# Nanobody substitutions against a Ferroplasma DUF427 protein

Target, a DUF427 domain-containing protein from Ferroplasma sp. (possibly a single domain): MVHKIDYEKNGHHITVSPLKGRIKITLDGNTLAESTHALELKEDGYEKVYYIPLKDVKAEVIRSGTRTVCHYKGKASYYSMKLNDRIVKDAIWQYSDPSPEFTVLKDYVSFYTKNIDHVEISEE

Starting nanobody: QVQLQESGGGLVQPGGSLRLSCAASGDISSINSFGWYRQSPGKQRELVATIDRPPPGVHVYSVKGRFTISRENAKNAWYLQMNSLKPEDTGVYYCHAIDEDWEESWGQGTQVTVSS

Computed backbone of the complex, before any changes:
């Protein structure tokens, strides 16, 4: 069971909640991920972000050495994606060492929007 | 190794402004986060402002509306513009960087004193 998060610090607001239904993410006719257990993250200043359990990623991924930090959500690691005959570098991120308030994200990943063609959400 | 050097501190009257600078050298291509912290007398070091690069994009934050962090890419430097300064802003200001291995680097600090 995934608990909702409603976080605020110094006027910066982040919510994380279960996404109802099925999400499917595609690029160039390839299904990158499909899940009924995705999360929806809303953060001030950003477009909505979908987080999908790592186990529900269908794309072939390669661990990357790239690492970044968010003062609110914690430390992020990256995956590159092998697609057809090319590598899409750092296409996927994971808060692999999340801040205590965001531990729900630890086993979830998200995709950069420039690396997806279609996001389909259905109520099934 | 990343080396950080602050400048621009000093004595200023209440209501005045200061611009702090932080110059970075060494292996700077790996820096993902820039920030300013301060330590006021008798208090612990506290965050003042950051420029992070979290996914999905660049995140700029400041805990005080009177303070603005900015970066000058050509000089590998970032700045803290401090306006409408108050006596409680007195302290040692440190610049801070976090690299792609999550290792932190700190400057030596620059003193800011707001006093009439």
């Amino acid at each position: 069971m995934v608990h909702k998060i409603d976080y605020e610090k110094n006027g910066h607001h982040i919510t994380v909640s279960p996404l109802k239904g099925r999400i499917k993410i595609t690029l160039d006719g390839n299904t990158l991920a499909e899940s009924t257990h995705a999360l929806e993250l809303k953060e001030d200043g950003y477009e909505k972000v979908y987080y999908i359990p790592l186990k529900d990623v269908k794309a072939e991924v390669i661990r990357s050495g790239t690492r970044t930090v968010c003062h609110y959500k914690g430390k992020a690691s990256y995956y590159s994606m092998k697609l057809n005959d090319r590598i899409v570098k750092d296409a996927i991120w994971q808060y692999s060492d999340p801040s205590p308030e965001f531990t729900v994200l630890k086993d979830y990943v998200s995709f950069y929007t420039k690396n997806i063609d279609h996001v389909e959400i259905s109520e099934e | 190794q990343v080396q950080l050097q602050e400048s621009g501190g000093g004595l200023v009257q209440p209501g005045g402004s200061l611009r702090l600078s932080c110059a970075a050298s060494g292996d700077i291509s790996s820096i993902n986060s820039f920030g300013w912290y301060r330590q006021s007398p008798g208090k612990q070091r506290e965050l003042v402002a950051t420029i992070d690069r979290p996914p999905p994009g660049v995140h700029v934050y400041s805990v005080k509306g009177r303070f603005t962090i900015s970066r000058e890419n050509a000089k590998n430097a970032w700045y803290l513009q401090m306006n409408s300064l108050k006596p409680e802003d007195t302290g040692v200001y440190y610049c801070h960087a976090i690299d792609e291995d999550w290792e932190e680097s700190w400057g030596q600090g620059t003193q800011v004193t707001v006093s009439s």

The site centred on target residues R67 to K73 and nearby aromatic side chains. Nanobody residues Y37, L47, T50 and D52 surrounded target H71, while P55 and P56 in CDR2 lay against target Y78, W93, Y95 and Y112. N32 in CDR1 and W102 in CDR3 hydrogen-bonded to the target backbone at R67 and T68, respectively.

All structures and binding effects were computed from modelled interfaces, not measured. Numbering is sequential along each chain, not by an antibody scheme. Each trial altered the parent sequence, meaning the best nanobody so far.

## Trial 1: D to S at position 52, P to L at position 55

On this prediction, these CDR2 substitutions would make binding weaker, and the parent sequence stayed. D52 had hydrogen-bonded to target H71, and P55 had rested against target A76, Y78, W93 and Y95. The variant could not be placed reliably, and neither substitution could be blamed alone.

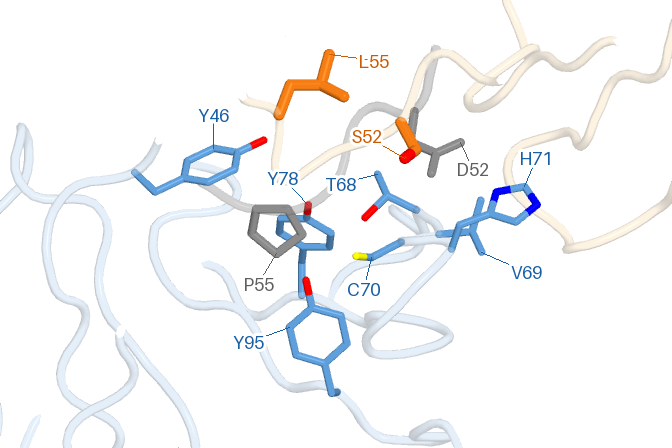
D to S at 52 and P to L at 55, overlaid on the earlier pose near target H71 and Y95, with old side chains gray, new ones orange and target residues blue. The close-ups each come from a single predicted structure, whose polar contacts are dashed; the text counts only contacts that most of the models share.

## Trial 2: E to W at position 100

E to W at position 100 — predicted call: about the same. In CDR3, E100 had only grazed target G65 and R67, and tryptophan likewise grazed target R67 and T68. The large ring found little surface to cover and was not kept.

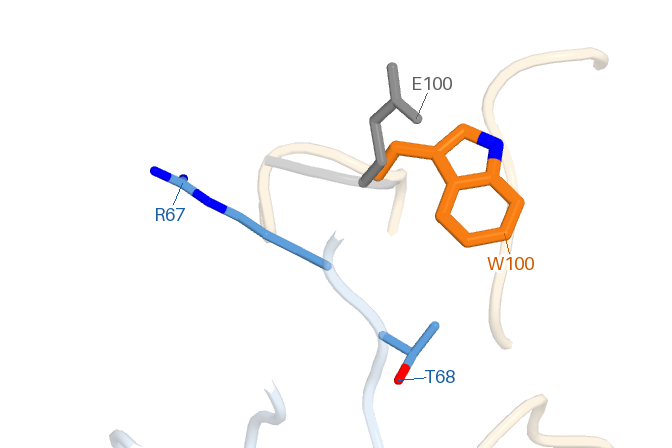
E to W at 100, beside target R67 and T68.

## Trial 3: P to E at position 56, V to T at position 58

The predicted binding call for this CDR2 pair was a large gain, and both entered the parent sequence. P56 had lain against target W93 and Y112. Glutamate formed a salt bridge with target K73, hydrogen-bonded to target Y51 and Y95, and contacted target Y46, W93 and Y95. The neighbouring P55 gained a backbone hydrogen bond to target Y112.

A lysine and tyrosine hydroxyls suit a carboxylate, and apparently outweighed the like charge of nearby target E43. Position 58 only brushed target Y46 before and after, so E56 was the likelier contributor, although this trial did not separate them.

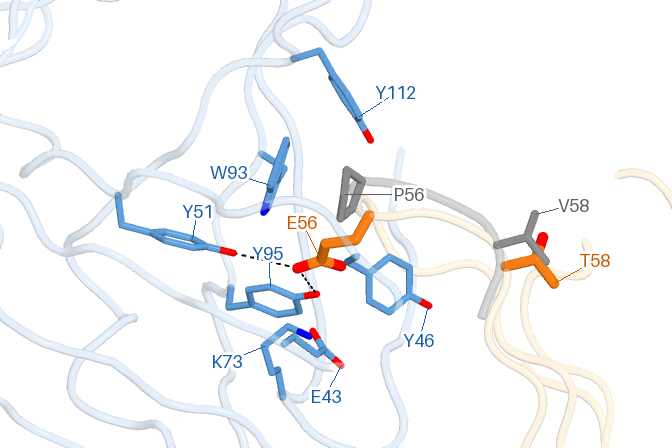
P to E at 56 and V to T at 58, with target Y46, Y51, K73 and Y95.

## Trial 4: D to G at position 52

On this prediction, D to G at position 52 would weaken binding, so it was dropped. Aspartate had touched target V69 and H71 and hydrogen-bonded to the H71 backbone. Glycine, with no side chain to accept that bond, held no consistent contact.

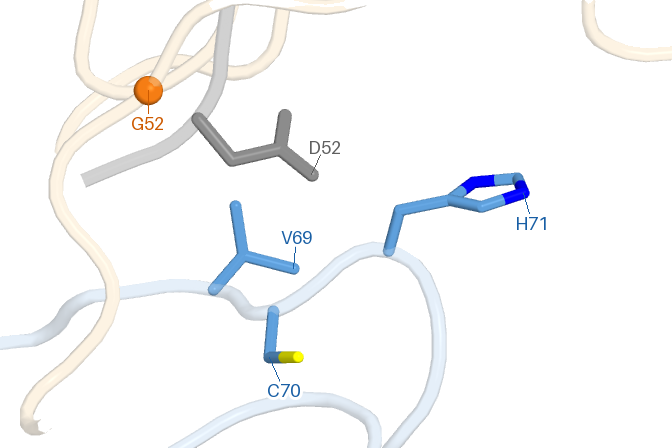
D to G at 52, with target V69, C70 and H71.

## Trial 5: W to K at position 102

W to K at position 102 — predicted call: far worse. W102 had covered target R67, K75 and A76 and bonded to the target T68 backbone, whereas the variant had no dependable placement. Lysine probably lost that broad packing while bringing positive charge to a basic patch. Tryptophan stayed.

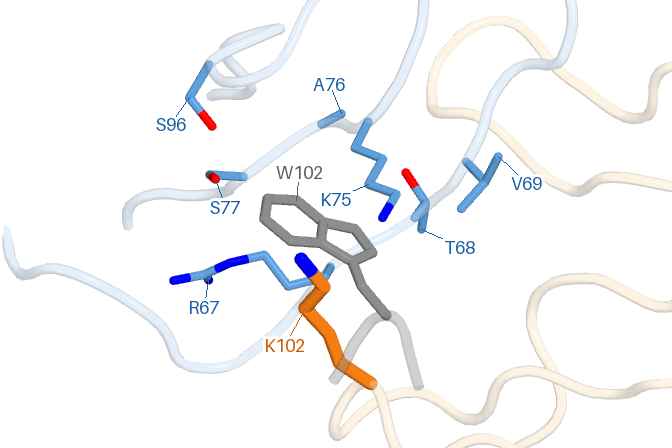
W to K at 102, with target R67, T68, K75 and A76.

## Trial 6: R to G at position 53

The computed binding call for R to G at position 53 was a loss, and arginine remained. Both residues only skimmed target T68 and V69, but nanobody G57 lost its backbone hydrogen bond to target Y46. The effect may have been indirect, through the shape of CDR2.

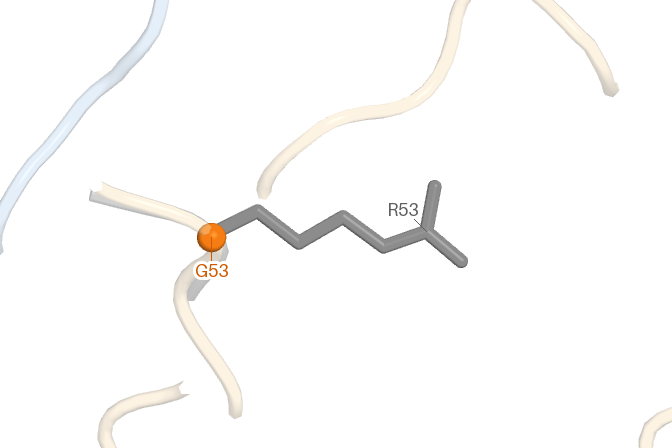
R to G at 53, with no target residue close enough to draw.

## Trial 7: D to F at position 101

On this prediction, D to F at position 101 would make binding stronger, and it joined the parent sequence. This CDR3 aspartate had made marginal contact with target R67, and phenylalanine made no steady contact at all. The contacts did not explain the gain.

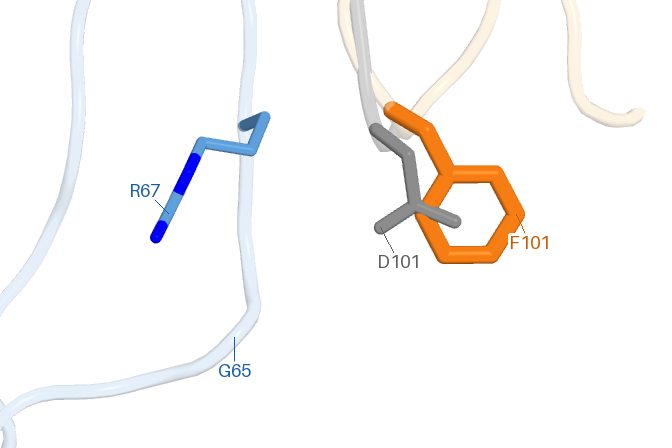
D to F at 101, with target G65 and R67.

## Trial 8: D to L at position 52

D to L at position 52 — modelled call: far worse, so it was not kept. Leucine preserved aspartate's packing against target C70 and H71 but lost the hydrogen bond to the H71 backbone. Similar bulk apparently could not replace the polar interaction.

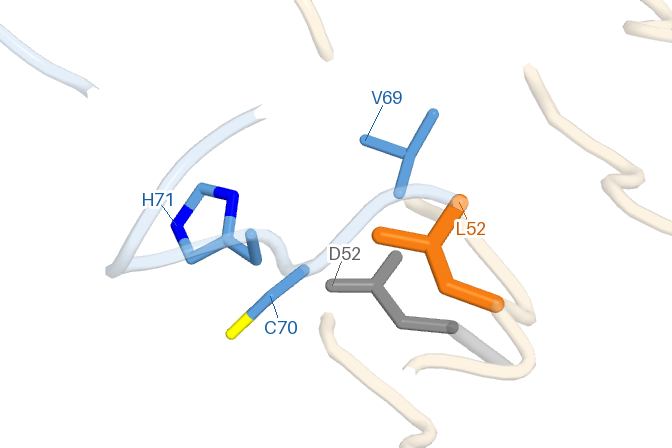
D to L at 52, with target V69, C70 and H71.

## Trial 9: D to K at position 52

The predicted binding call for D to K at position 52 was a large loss, and aspartate stayed. No reliable complex emerged. Lysine is long, positive and unable to accept a hydrogen bond, so it probably could not reproduce aspartate's fit against the target H71 backbone.

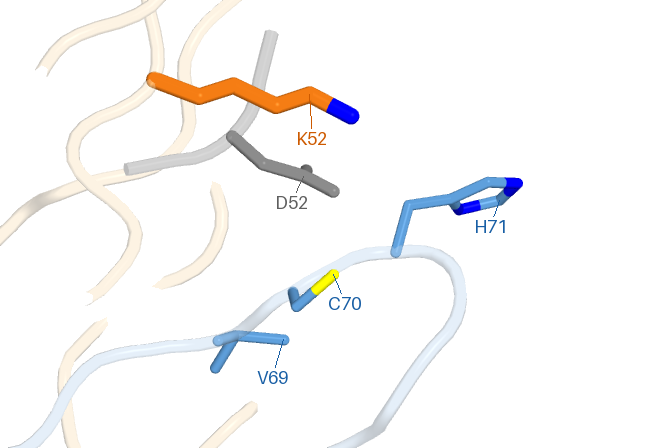
D to K at 52, with target V69, C70 and H71.

## Trial 10: N to S at position 32, S to E at position 33

On this prediction, the CDR1 pair would make binding much weaker, and it was discarded. The shorter S32 lost asparagine's bond to the target R67 backbone and scarcely reached target T68. E33 touched target V69 as serine had. Elsewhere, nanobody D52 stopped packing against target H71, while W102 gained contact with target D97. Either substitution could have been responsible.

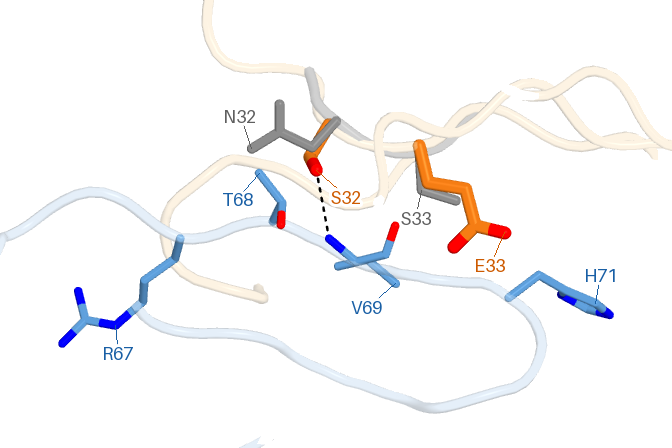
N to S at 32 and S to E at 33, with target R67, T68, V69 and H71.

## Trial 11: S to K at position 33, P to F at position 55

This pair — predicted call: far worse, leaving the parent sequence unchanged. S33 had touched target V69, and P55 had sat among target A76, Y78, W93 and Y95. Either larger side chain might have crowded the interface, but the variant gave no trustworthy structure to check.

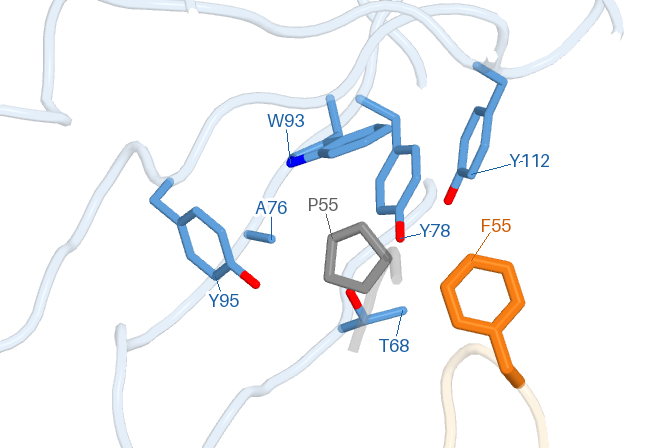
P to F at 55, overlaid on the earlier pose near target Y78, W93, Y95 and Y112.

## Trial 12: R to I at position 53, P to I at position 54

The computed binding call for these isoleucines was a loss, and neither was kept. Position 53 stayed peripheral, and I54 touched target C70 as proline had. Nanobody P55, however, lost contact with target A76 and Y95 and traded its hydrogen bond to target Y112 for packing, suggesting a shifted loop.

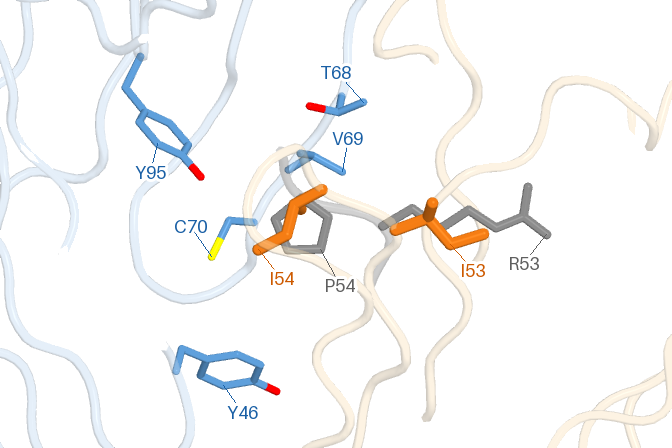
R to I at 53 and P to I at 54, with target T68, C70 and Y95.

## Trial 13: S to D at position 33, G to P at position 57

On this prediction, these substitutions would weaken binding greatly, and both were dropped. S33 had contacted target V69, and the G57 backbone had bonded to target Y46. The variant's placement was uncertain. Proline's restricted backbone may have distorted CDR2, or the new charge may have suited target V69 poorly.

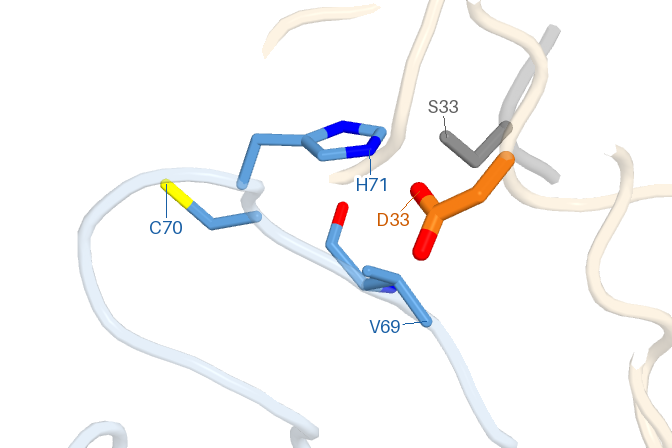
S to D at 33, overlaid on the earlier pose near target V69, C70 and H71.

## Trial 14: E to V at position 56

E to V at position 56 — computed call: far worse, so glutamate remained. Valine still touched target Y46 and W93 but lost the salt bridge to target K73 and the hydrogen bonds to target Y51 and Y95. This single substitution suggested that the site favoured a carboxylate over nonpolar packing alone.

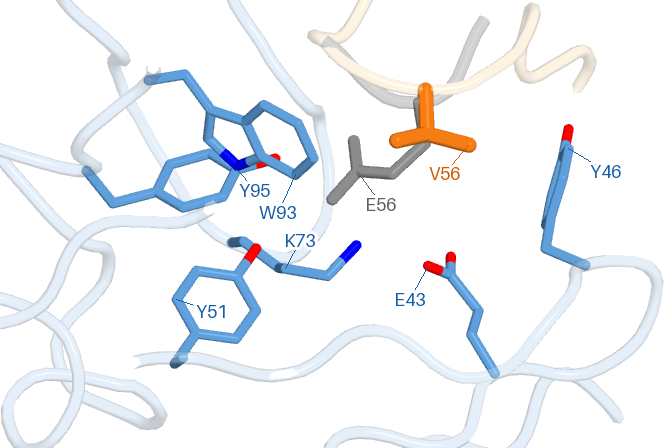
E to V at 56, with target Y46, Y51, K73, W93 and Y95.

## Trial 15: S to Y at position 33

The predicted binding call for S to Y at position 33 was a loss, and serine stayed. Tyrosine kept the contact with target V69 and also reached target H71, but nanobody framework residue Y61 lost contact with target Y72. The added bulk may have disturbed the wider fit.

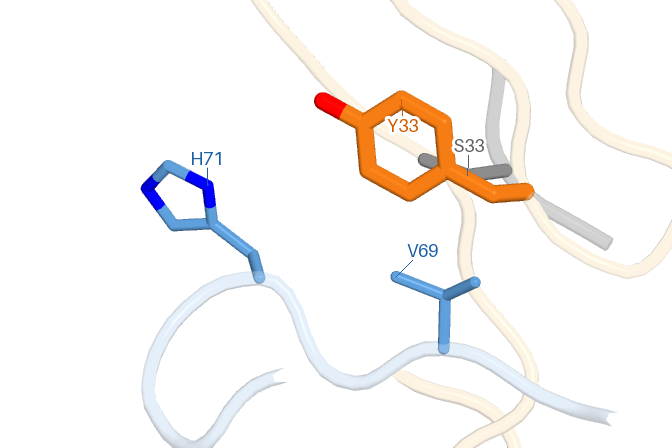
S to Y at 33, with target V69 and H71.

## Trial 16: N to D at position 32, S to H at position 33

On this prediction, the pair would make binding weaker, and it was set aside. D32 lay against target T68 and V69 but lost the bond to the target R67 backbone, plausibly because aspartate lacks asparagine's amide donor. H33 reached target H71 as well as V69, and nanobody W102 reached target D97, without a net benefit.

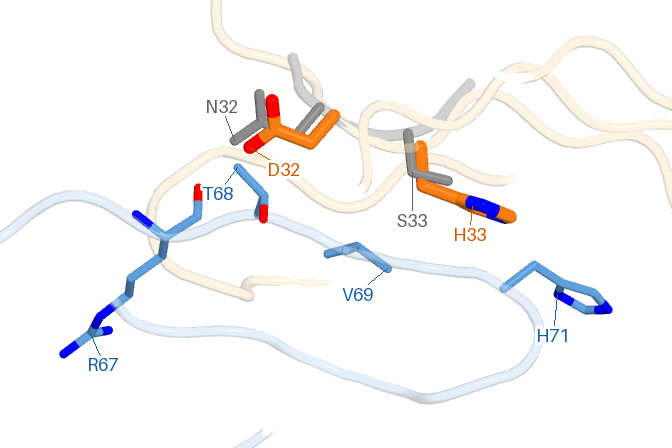
N to D at 32 and S to H at 33, with target R67, T68, V69 and H71.

## Trial 17: R to H at position 53, G to S at position 57

This CDR2 pair — modelled call: far worse, and neither was retained. Position 53 remained marginal, while S57 lost glycine's backbone bond to target Y46. Nanobody N32 also switched its hydrogen bond from the target backbone at R67 to V69. Glycine may have allowed a turn that serine and proline resist, though neither was tried alone.

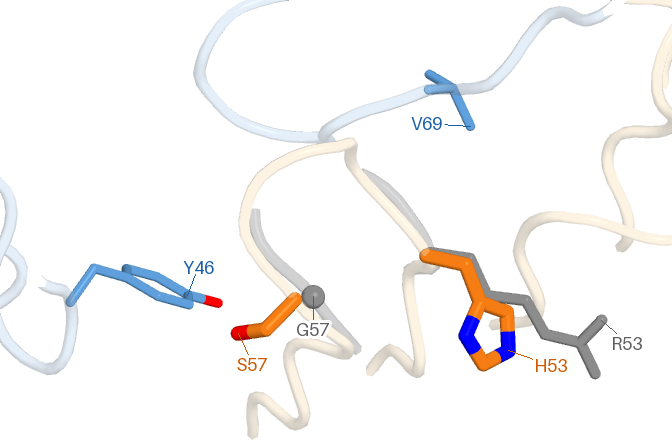
R to H at 53 and G to S at 57, with target Y46 and V69.

## Trial 18: P to S at position 54

The predicted binding call for P to S at position 54 was a gain, and it was carried forward. Serine kept proline's contact with target C70 and added a hydrogen bond to the target V69 backbone, a plausible reason for the improvement.

Other CDR2 contacts shifted too. Nanobody T58 replaced G57 in bonding to target Y46, and E56 lost its contacts with target Y51 and W93. Nanobody H59 packed against and hydrogen-bonded to target E43, although that bond had also appeared in poorer variants.

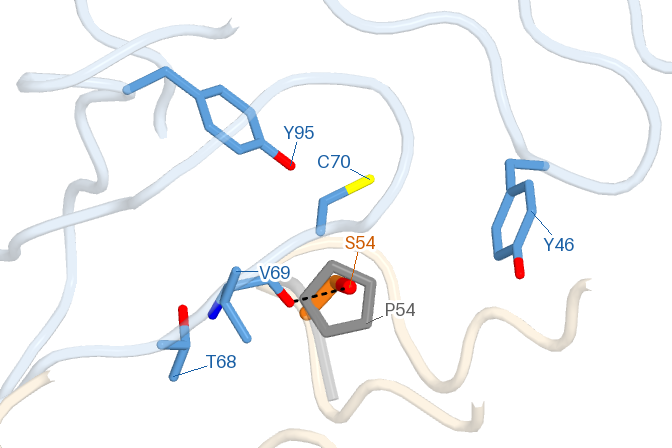
P to S at 54, with target Y46, V69 and C70.

## The final design

The best sequence overall: QVQLQESGGGLVQPGGSLRLSCAASGDISSINSFGWYRQSPGKQRELVATIDRSPEGTHVYSVKGRFTISRENAKNAWYLQMNSLKPEDTGVYYCHAIDEFWEESWGQGTQVTVSS

It carried P to S at position 54, P to E at position 56, V to T at position 58 and D to F at position 101. Its predicted binding was far better than that of the starting nanobody, with moderate confidence in the modelled interface.

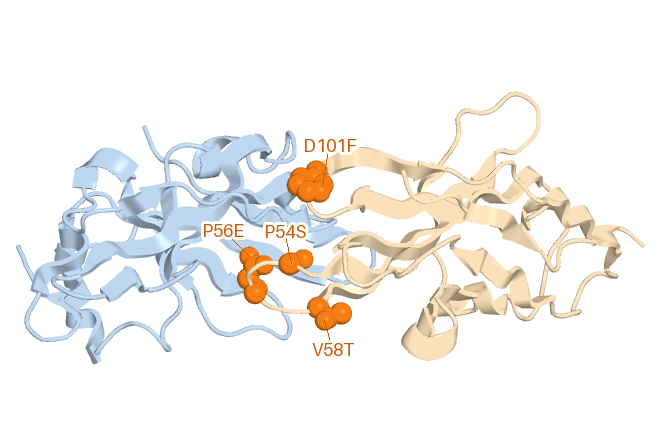
The final complex, with the target pale blue, the nanobody pale orange and side chains that differ from the start as orange spheres.

## What this target wants from a binder

The predictions favoured polar groups that met the target backbone from R67 to H71: an amide at nanobody position 32, a short carboxylate at 52, serine at 54, and tryptophan at 102, which also covered a basic patch. They favoured glutamate at 56, facing target K73 and Y95. Proline at 55 appeared to suit the aromatic patch and glycine at 57 the loop, although these positions, like 32, changed only in pairs. Phenylalanine at 101 helped for no evident reason.

The predictions argued against removing the carboxylates at 52 and 56, placing lysine at 102, enlarging S33 or replacing R53, despite its marginal contact. Extra packing generally did not pay when it came at the cost of existing hydrogen bonds.